A tyrosine on a β-strand marks this site on the Fe2OG dioxygenase domain of leucoanthocyanidin dioxygenase 2 from rice (Oryza sativa subsp. japonica). Here a 94-residue minibinder and its variants are compared against it. Nothing has been assayed: all structures and effects on binding are a model's predictions.

Target sequence: LLLQLKINYYPRCPRPDLAVGVEAHTDVSALSFILHNGVPGLQAHHAGTWVTARSEQGTIVVHVGDALEILTNGRYTSVLHRSLVSRDAVRVSWVVFCEP

Starting binder: MTKIYSFEVEEGLSVTITLTENGTFIVLARSKSGPSPLLAAAIVAMKLVERYSKDEEDAEKYKKMAKELIKDEELYKKYEEKIKEKLKEFYENQ

Structure prediction before any mutation:
């Protein structure tokens, strides 16, 4: 059984409008469980726009990954997402990848 | 320039570090059929924050949070010793 945990650390950025913390991508996992430190910055692409995930303390974001899209023949679509940086706060996220 | 470094903490447990030019870092811990990747990932992230953070107050805040996740002191010391050794190589090539 393969277990993967990713920790992303995004330092404060003087010009957040000019930087992207992590560029747009999809995850290869079946599901990704994303925990955060309450600082907003995770965006998912939906219907041509970027929607910011809720960052309230104690919430978990769940994304469908490439593996689930393939296994379901596109019934569930892999989430294109990116991470932004903030001037005023360090953003930290923890991702647990669930494989099929 | 993005820098990537990988190493094993113990058999079946590896960590990959990605460090970008703007100071963002990513710690990926992978475990095959055994130990939880959580402690190794937390220790590596803590050491990287200590080394690369430009704000000492933020660094201490994160370190305190990471230490609160540690329940097994013996395993922590074992992993910390190995990780410190491996990170010396990473720092020297940066």
């Amino acid at each position: 059984l393969l277990l993967q945990l990713k920790i992303n650390y995004y330092p404060r950025c003087p010009r957040p409008d000019l930087a992207v913390g992590v560029e747009a991508h999809t995850d290869v996992s079946a599901l990704s469980f994303i925990l955060h430190n309450g600082v907003p910055g995770l965006q998912a692409h939906h219907a041509g726009t970027w929607v910011t995930a809720r960052s309230e303390q104690g919430t978990i974001v769940v994304h469908v990954g490439d593996a689930l899209e393939i296994l379901t023949n596109g019934r569930y679509t892999s989430v294109l997402h990116r991470s932004l940086v903030s001037r005023d706060a360090v953003r930290v996220s923890w991702v647990v990848f669930c494989e099929p | 320039m993005t820098k990537i470094y990988s190493f094993e903490v113990e058999e079946g447990l590896s960590v990959t570090i990605t460090l970008t030019e703007n100071g963002t870092f990513i710690v990926l811990a992978r475990s095959k059929s055994g130990p939880s990747p959580l402690l190794a990932a937390a220790i590596v992230a803590m050491k990287l924050v200590e080394r690369y953070s430009k704000d000492e107050e933020d660094a201490e805040k994160y370190k305190k949070m990471a230490k609160e996740l540690i329940k097994d002191e013996e395993l922590y010391k074992k992993y910390e010793e190995k990780i410190k050794e491996k990170l010396k190589e990473f720092y020297e090539n940066q």

The binder's third strand pairs with the target strand that carries this tyrosine, Tyr9. Binder residues Phe25, Val27, Ala29 and Ser31 form backbone hydrogen bonds with the target's Tyr9, Ile7, Leu5 and Leu3, respectively. The binder's first helix covers those target side chains, while its second reaches the target's Arg12, Val90 and Val92. Each variant is made from, and compared with, the best design so far, called the parent. All mutations are in the binder.

What does Gly23Ile + Leu28Asn + Ser31Trp do, all along the third strand?

Prediction: The modelled interface deteriorates sharply. In the parent, Leu28 rests against the target's Lys6 and Ser31 pairs with its Leu3, but the variant cannot be placed reliably. Added bulk or lost hydrophobic contact may upset the pairing, though no single mutation can be blamed.

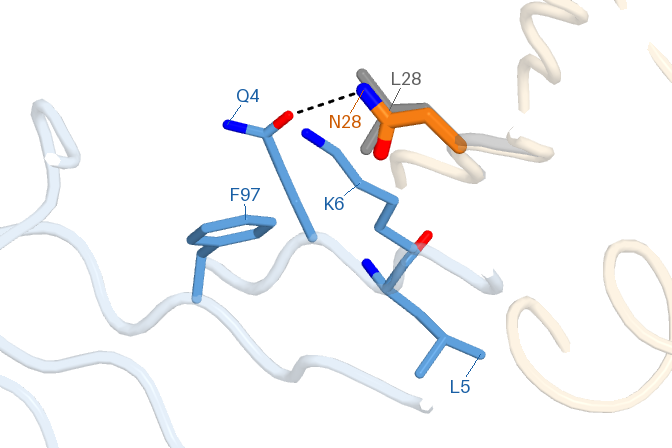
Leu28Asn near target Gln4, Lys6 and Phe97, with the old side chain gray, the new one orange and target residues blue. Throughout, dashed lines are the polar contacts of just the one model drawn; the description keeps to bonds found in a majority of the models.

How does Ser53Ala fare, in the loop after the first helix?

Prediction: Computed binding goes down. Both side chains only graze the target's Tyr9, but binder Asp58 loses its contacts with target Arg12 and Val90, and binder Ser33 loses a hydrogen bond. The serine hydroxyl may help position the next helix.

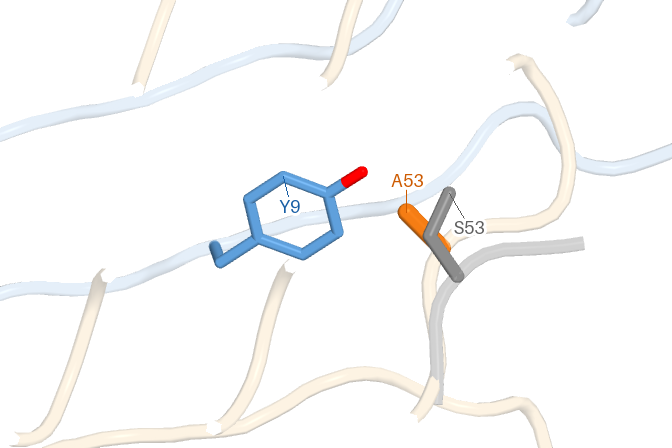
Ser53Ala beside target Tyr9.

What follows from Arg30Trp + Ser31Asp + Asp58Glu, spanning the third strand and second helix?

Prediction: The calculation strongly disfavors it. The parent's Arg30 hydrogen-bonds to target Gln4, and its Asp58 forms a salt bridge with target Arg12. The variant has no dependable bound arrangement, so the cause cannot be traced.

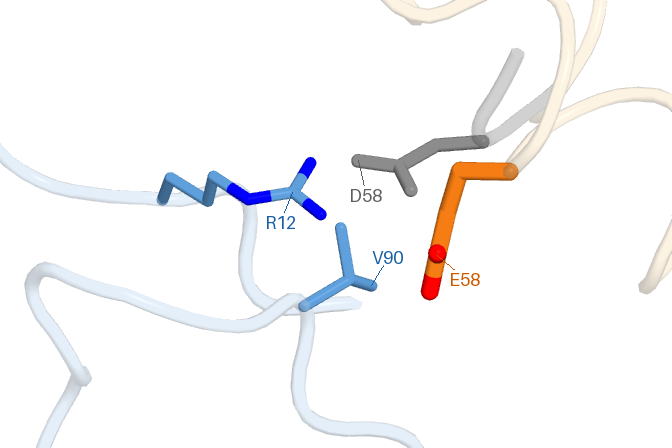
Asp58Glu with target Arg12 and Val90.

Does lengthening a loop side chain with Asp55Glu matter?

Prediction: Computed binding is about the same. Glutamate reaches the target's Arg12, which aspartate only brushed, but the closer approach brings no evident benefit and is not carried forward.

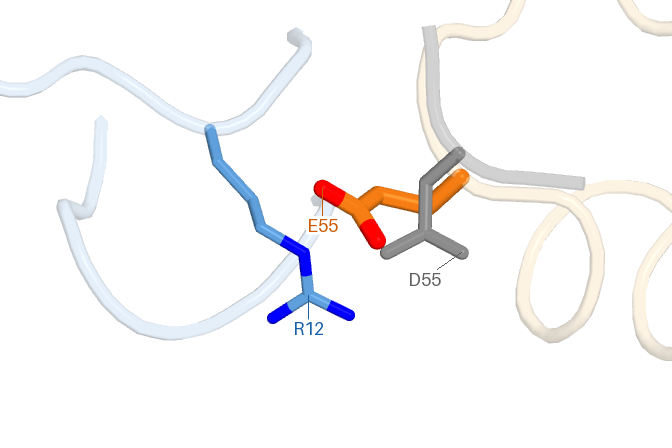
Asp55Glu beside target Arg12.

What about Leu38Tyr, in the first helix?

Prediction: The modelled interface improves, and this variant becomes the parent. Tyrosine lies against the target's Leu5 as leucine did, and neighboring binder Pro37 gains contact with target Gln4. A more polar side chain may suit this spot.

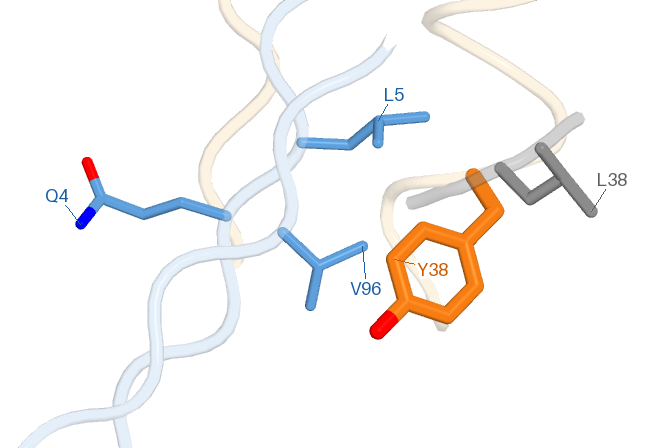
Leu38Tyr with target Gln4, Leu5 and Val96.

How does the new parent respond to Arg30Tyr + Asp58Ile + Met65His?

Prediction: The combination is expected to reduce affinity greatly. Tyrosine still touches target Gln4 but loses the hydrogen bond, isoleucine cannot form the salt bridge to target Arg12, and histidine gives up a faint contact with target Trp94. The lost polar interactions may outweigh new contacts elsewhere.

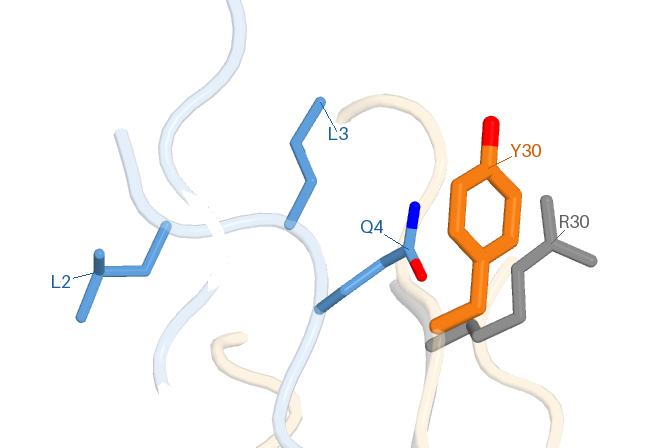
Arg30Tyr with target Leu2, Leu3 and Gln4.

And Met65Ile alone, in the second helix?

Prediction: The calculation shows no clear preference, so the parent stays. The glancing contact with target Trp94 disappears while others form elsewhere, suggesting that this methionine contributes little.

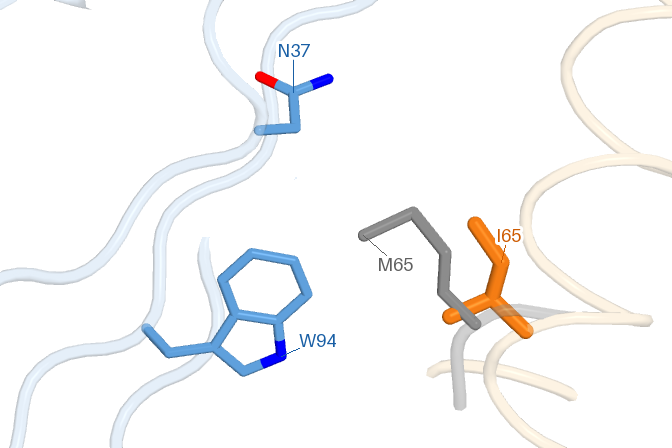
Met65Ile with target Asn37 and Trp94.

What happens with Tyr38Ile, back in the first helix?

Prediction: Computed binding goes down steeply. Isoleucine still meets target Leu5, although binder Pro37 leaves target Gln4. The contacts hardly explain so large an effect; perhaps a side chain branched next to the backbone fits this helix poorly.

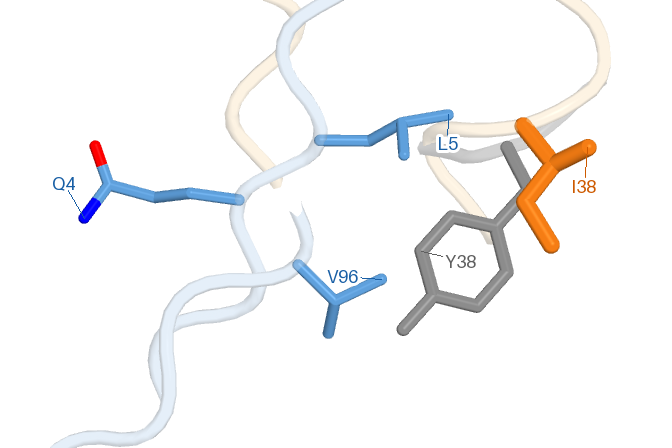
Tyr38Ile with target Gln4, Leu5 and Val96.

What does Arg30Met do by removing a charge from the third strand?

Prediction: Computed binding holds steady, and the parent is retained. Methionine lies along target Gln4 without arginine's hydrogen bond, while binder Asn22 and Ser53 gain hydrogen bonds to the target. A long, flexible side chain may be enough here.

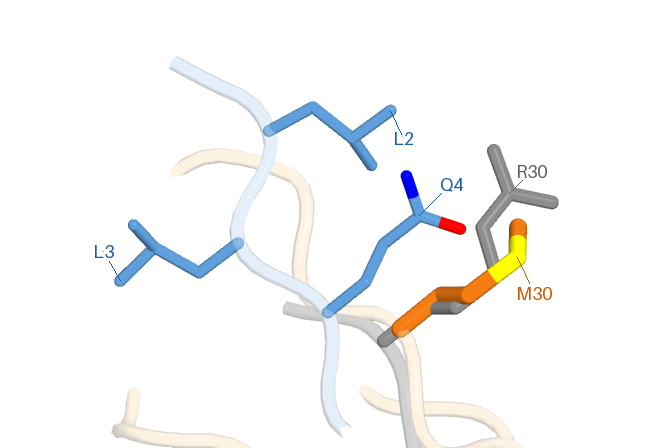
Arg30Met with target Leu2, Leu3 and Gln4.

How does Ser31Gly + Asp58Phe + Tyr62Phe compare?

Prediction: It is heavily disfavored by the calculation. Glycine keeps the backbone bond to target Leu3, and both phenylalanines find hydrophobic partners around target Val92. However, the salt bridge to target Arg12 is gone, and binder Pro37 parts from target Leu3 and Gln4. The missing charge or a more flexible strand could be responsible.

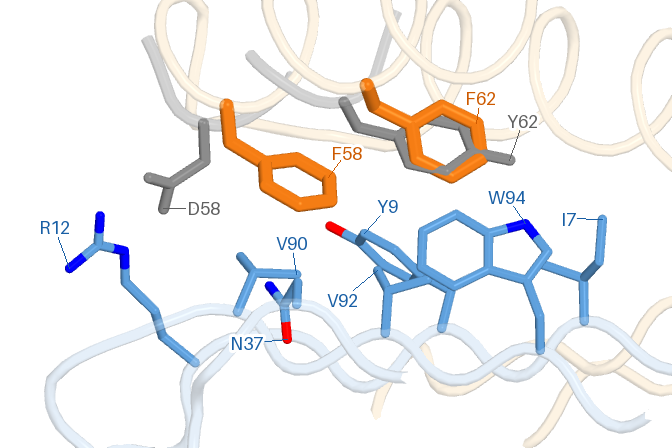
Asp58Phe + Tyr62Phe among target Tyr9, Arg12, Val90, Val92 and Trp94.

What of Thr24Ser + Ile26Ser + Val49Ile, in the third strand and first helix?

Prediction: Expected affinity is essentially unchanged, and the parent stands. The smaller serines preserve contact with target Tyr10, Lys6 and Asn8, and isoleucine takes over valine's place against target Tyr9.

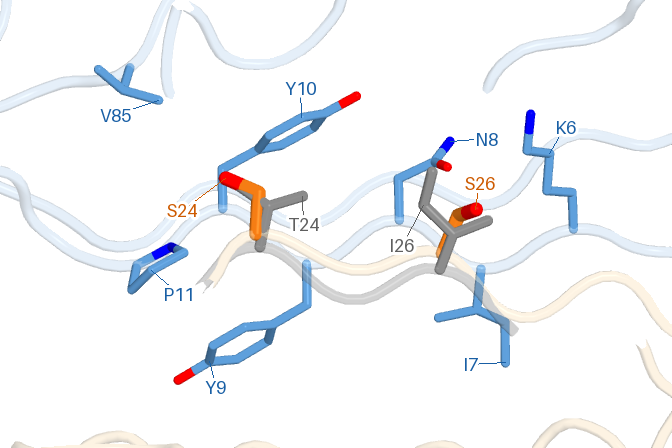
Thr24Ser + Ile26Ser with target Lys6, Asn8 and Tyr10.

What does Ser31Leu do, at the end of the third strand?

Prediction: The modelled interface deteriorates severely. Serine paired with target Leu3 through its backbone, whereas the leucine variant has no trustworthy placement. Every variant replacing this serine fares far worse, which suggests that both its small size and its hydroxyl matter.

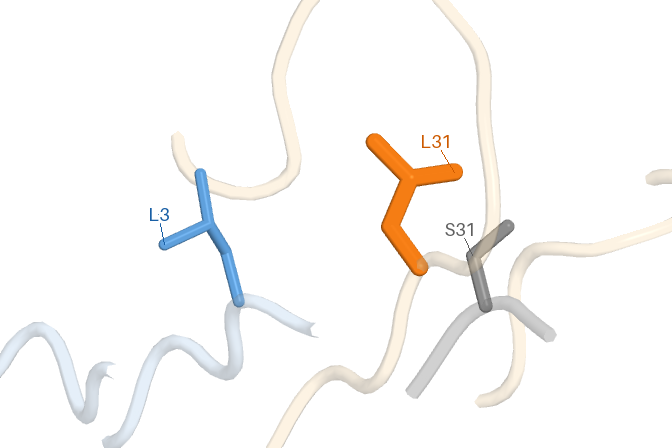
Ser31Leu beside target Leu3.

What if Tyr38Glu puts an acid in the first helix?

Prediction: Computed binding goes up, making this the parent. Glutamate only skims target Leu5, and binder Pro37 loses target Gln4, so contacts do not account for the gain. Glutamate's liking for helices and for water may help.

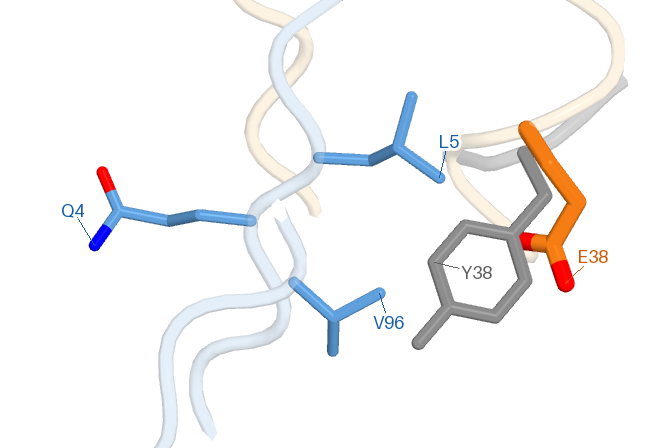
Tyr38Glu with target Gln4, Leu5 and Val96.

How does Thr24Ser fare by itself on this parent?

Prediction: It is disfavored by the calculation. Threonine sat against target Tyr10, which serine now scarcely reaches. The methyl group may secure that contact, although serine maintained it in the earlier combination, so context appears to matter.

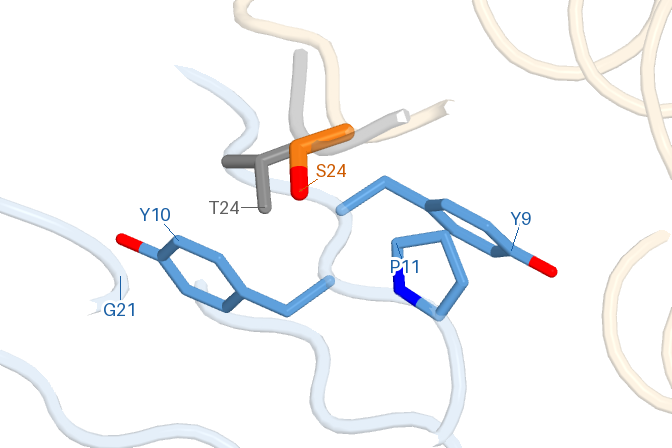
Thr24Ser with target Tyr9, Tyr10 and Pro11.

And Ile26Ser by itself?

Prediction: The mutation is expected to reduce affinity. Serine keeps contact with target Lys6 and adds Asn8, but farther along, binder Arg30 and Ser33 lose hydrogen bonds to target Gln4 and Leu1. Removing a strand-favoring isoleucine may loosen the pairing in this setting.

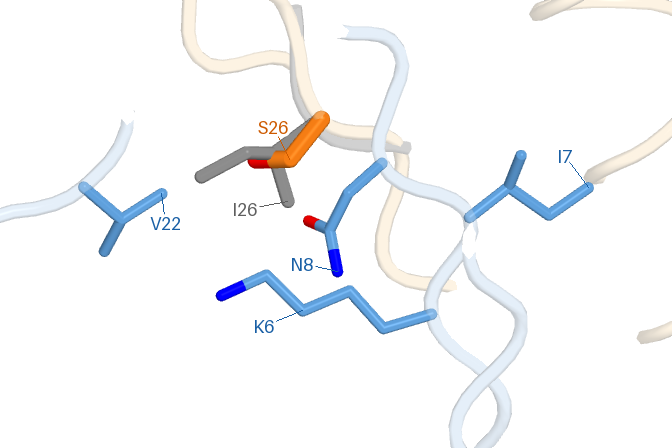
Ile26Ser with target Lys6, Asn8 and Val22.

What comes of Thr20Arg + Ile26Ser + Tyr62Phe, which also alters the second strand?

Prediction: The calculation favors it, and all three mutations are kept. Where threonine had no lasting contact, Arg20 hydrogen-bonds to the backbone of target Gly21 and leans on target Val22. Binder Ser26 now hydrogen-bonds to target Asn8, and binder Phe62 retains tyrosine's contacts with target Tyr9 and Val92. Arginine's reach into the target loop is a plausible explanation, but no variant isolates it.

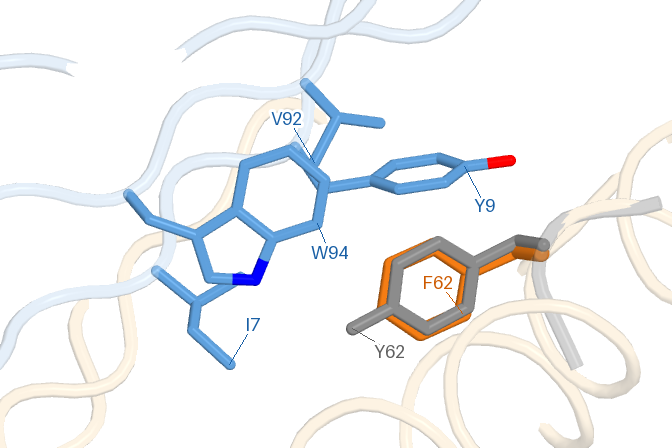
Tyr62Phe with target Ile7, Tyr9, Val92 and Trp94.

This last variant is the best overall, with computed binding far above that of the start. It differs from the start by Thr20Arg + Ile26Ser + Leu38Glu + Tyr62Phe.

Final binder: MTKIYSFEVEEGLSVTITLRENGTFSVLARSKSGPSPELAAAIVAMKLVERYSKDEEDAEKFKKMAKELIKDEELYKKYEEKIKEKLKEFYENQ

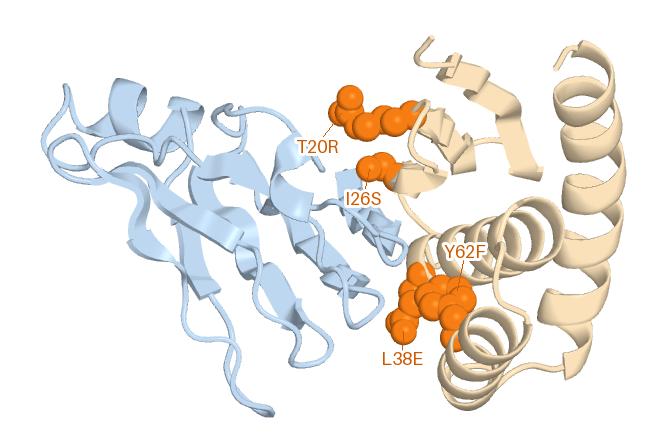
The whole final complex, with the target pale blue, the binder pale orange and side chains that differ from the start as orange spheres.

Against this target, the predictions favor a binder strand paired through Phe25, Val27, Ala29 and Ser31, with nonpolar Pro37, Ala41, Ala45 and Val49 covering the target's Leu3, Ile7 and Tyr9. Around that core, they favor serine at binder position 31, threonine at 24, aspartate at 58 facing target Arg12, and an aromatic ring at 62 against target Val92, although 58 and 62 are varied only in combinations. Binder position 30 accepts arginine or methionine, and 38 does best with glutamate, followed by tyrosine. Binder Arg20 and Ser26 add hydrogen bonds and are favored as a set with Phe62. The calculation argues against replacing the binder's Ser31, placing isoleucine at 38, trimming Ser53 to alanine, or shrinking position 24 or 26 to serine on its own.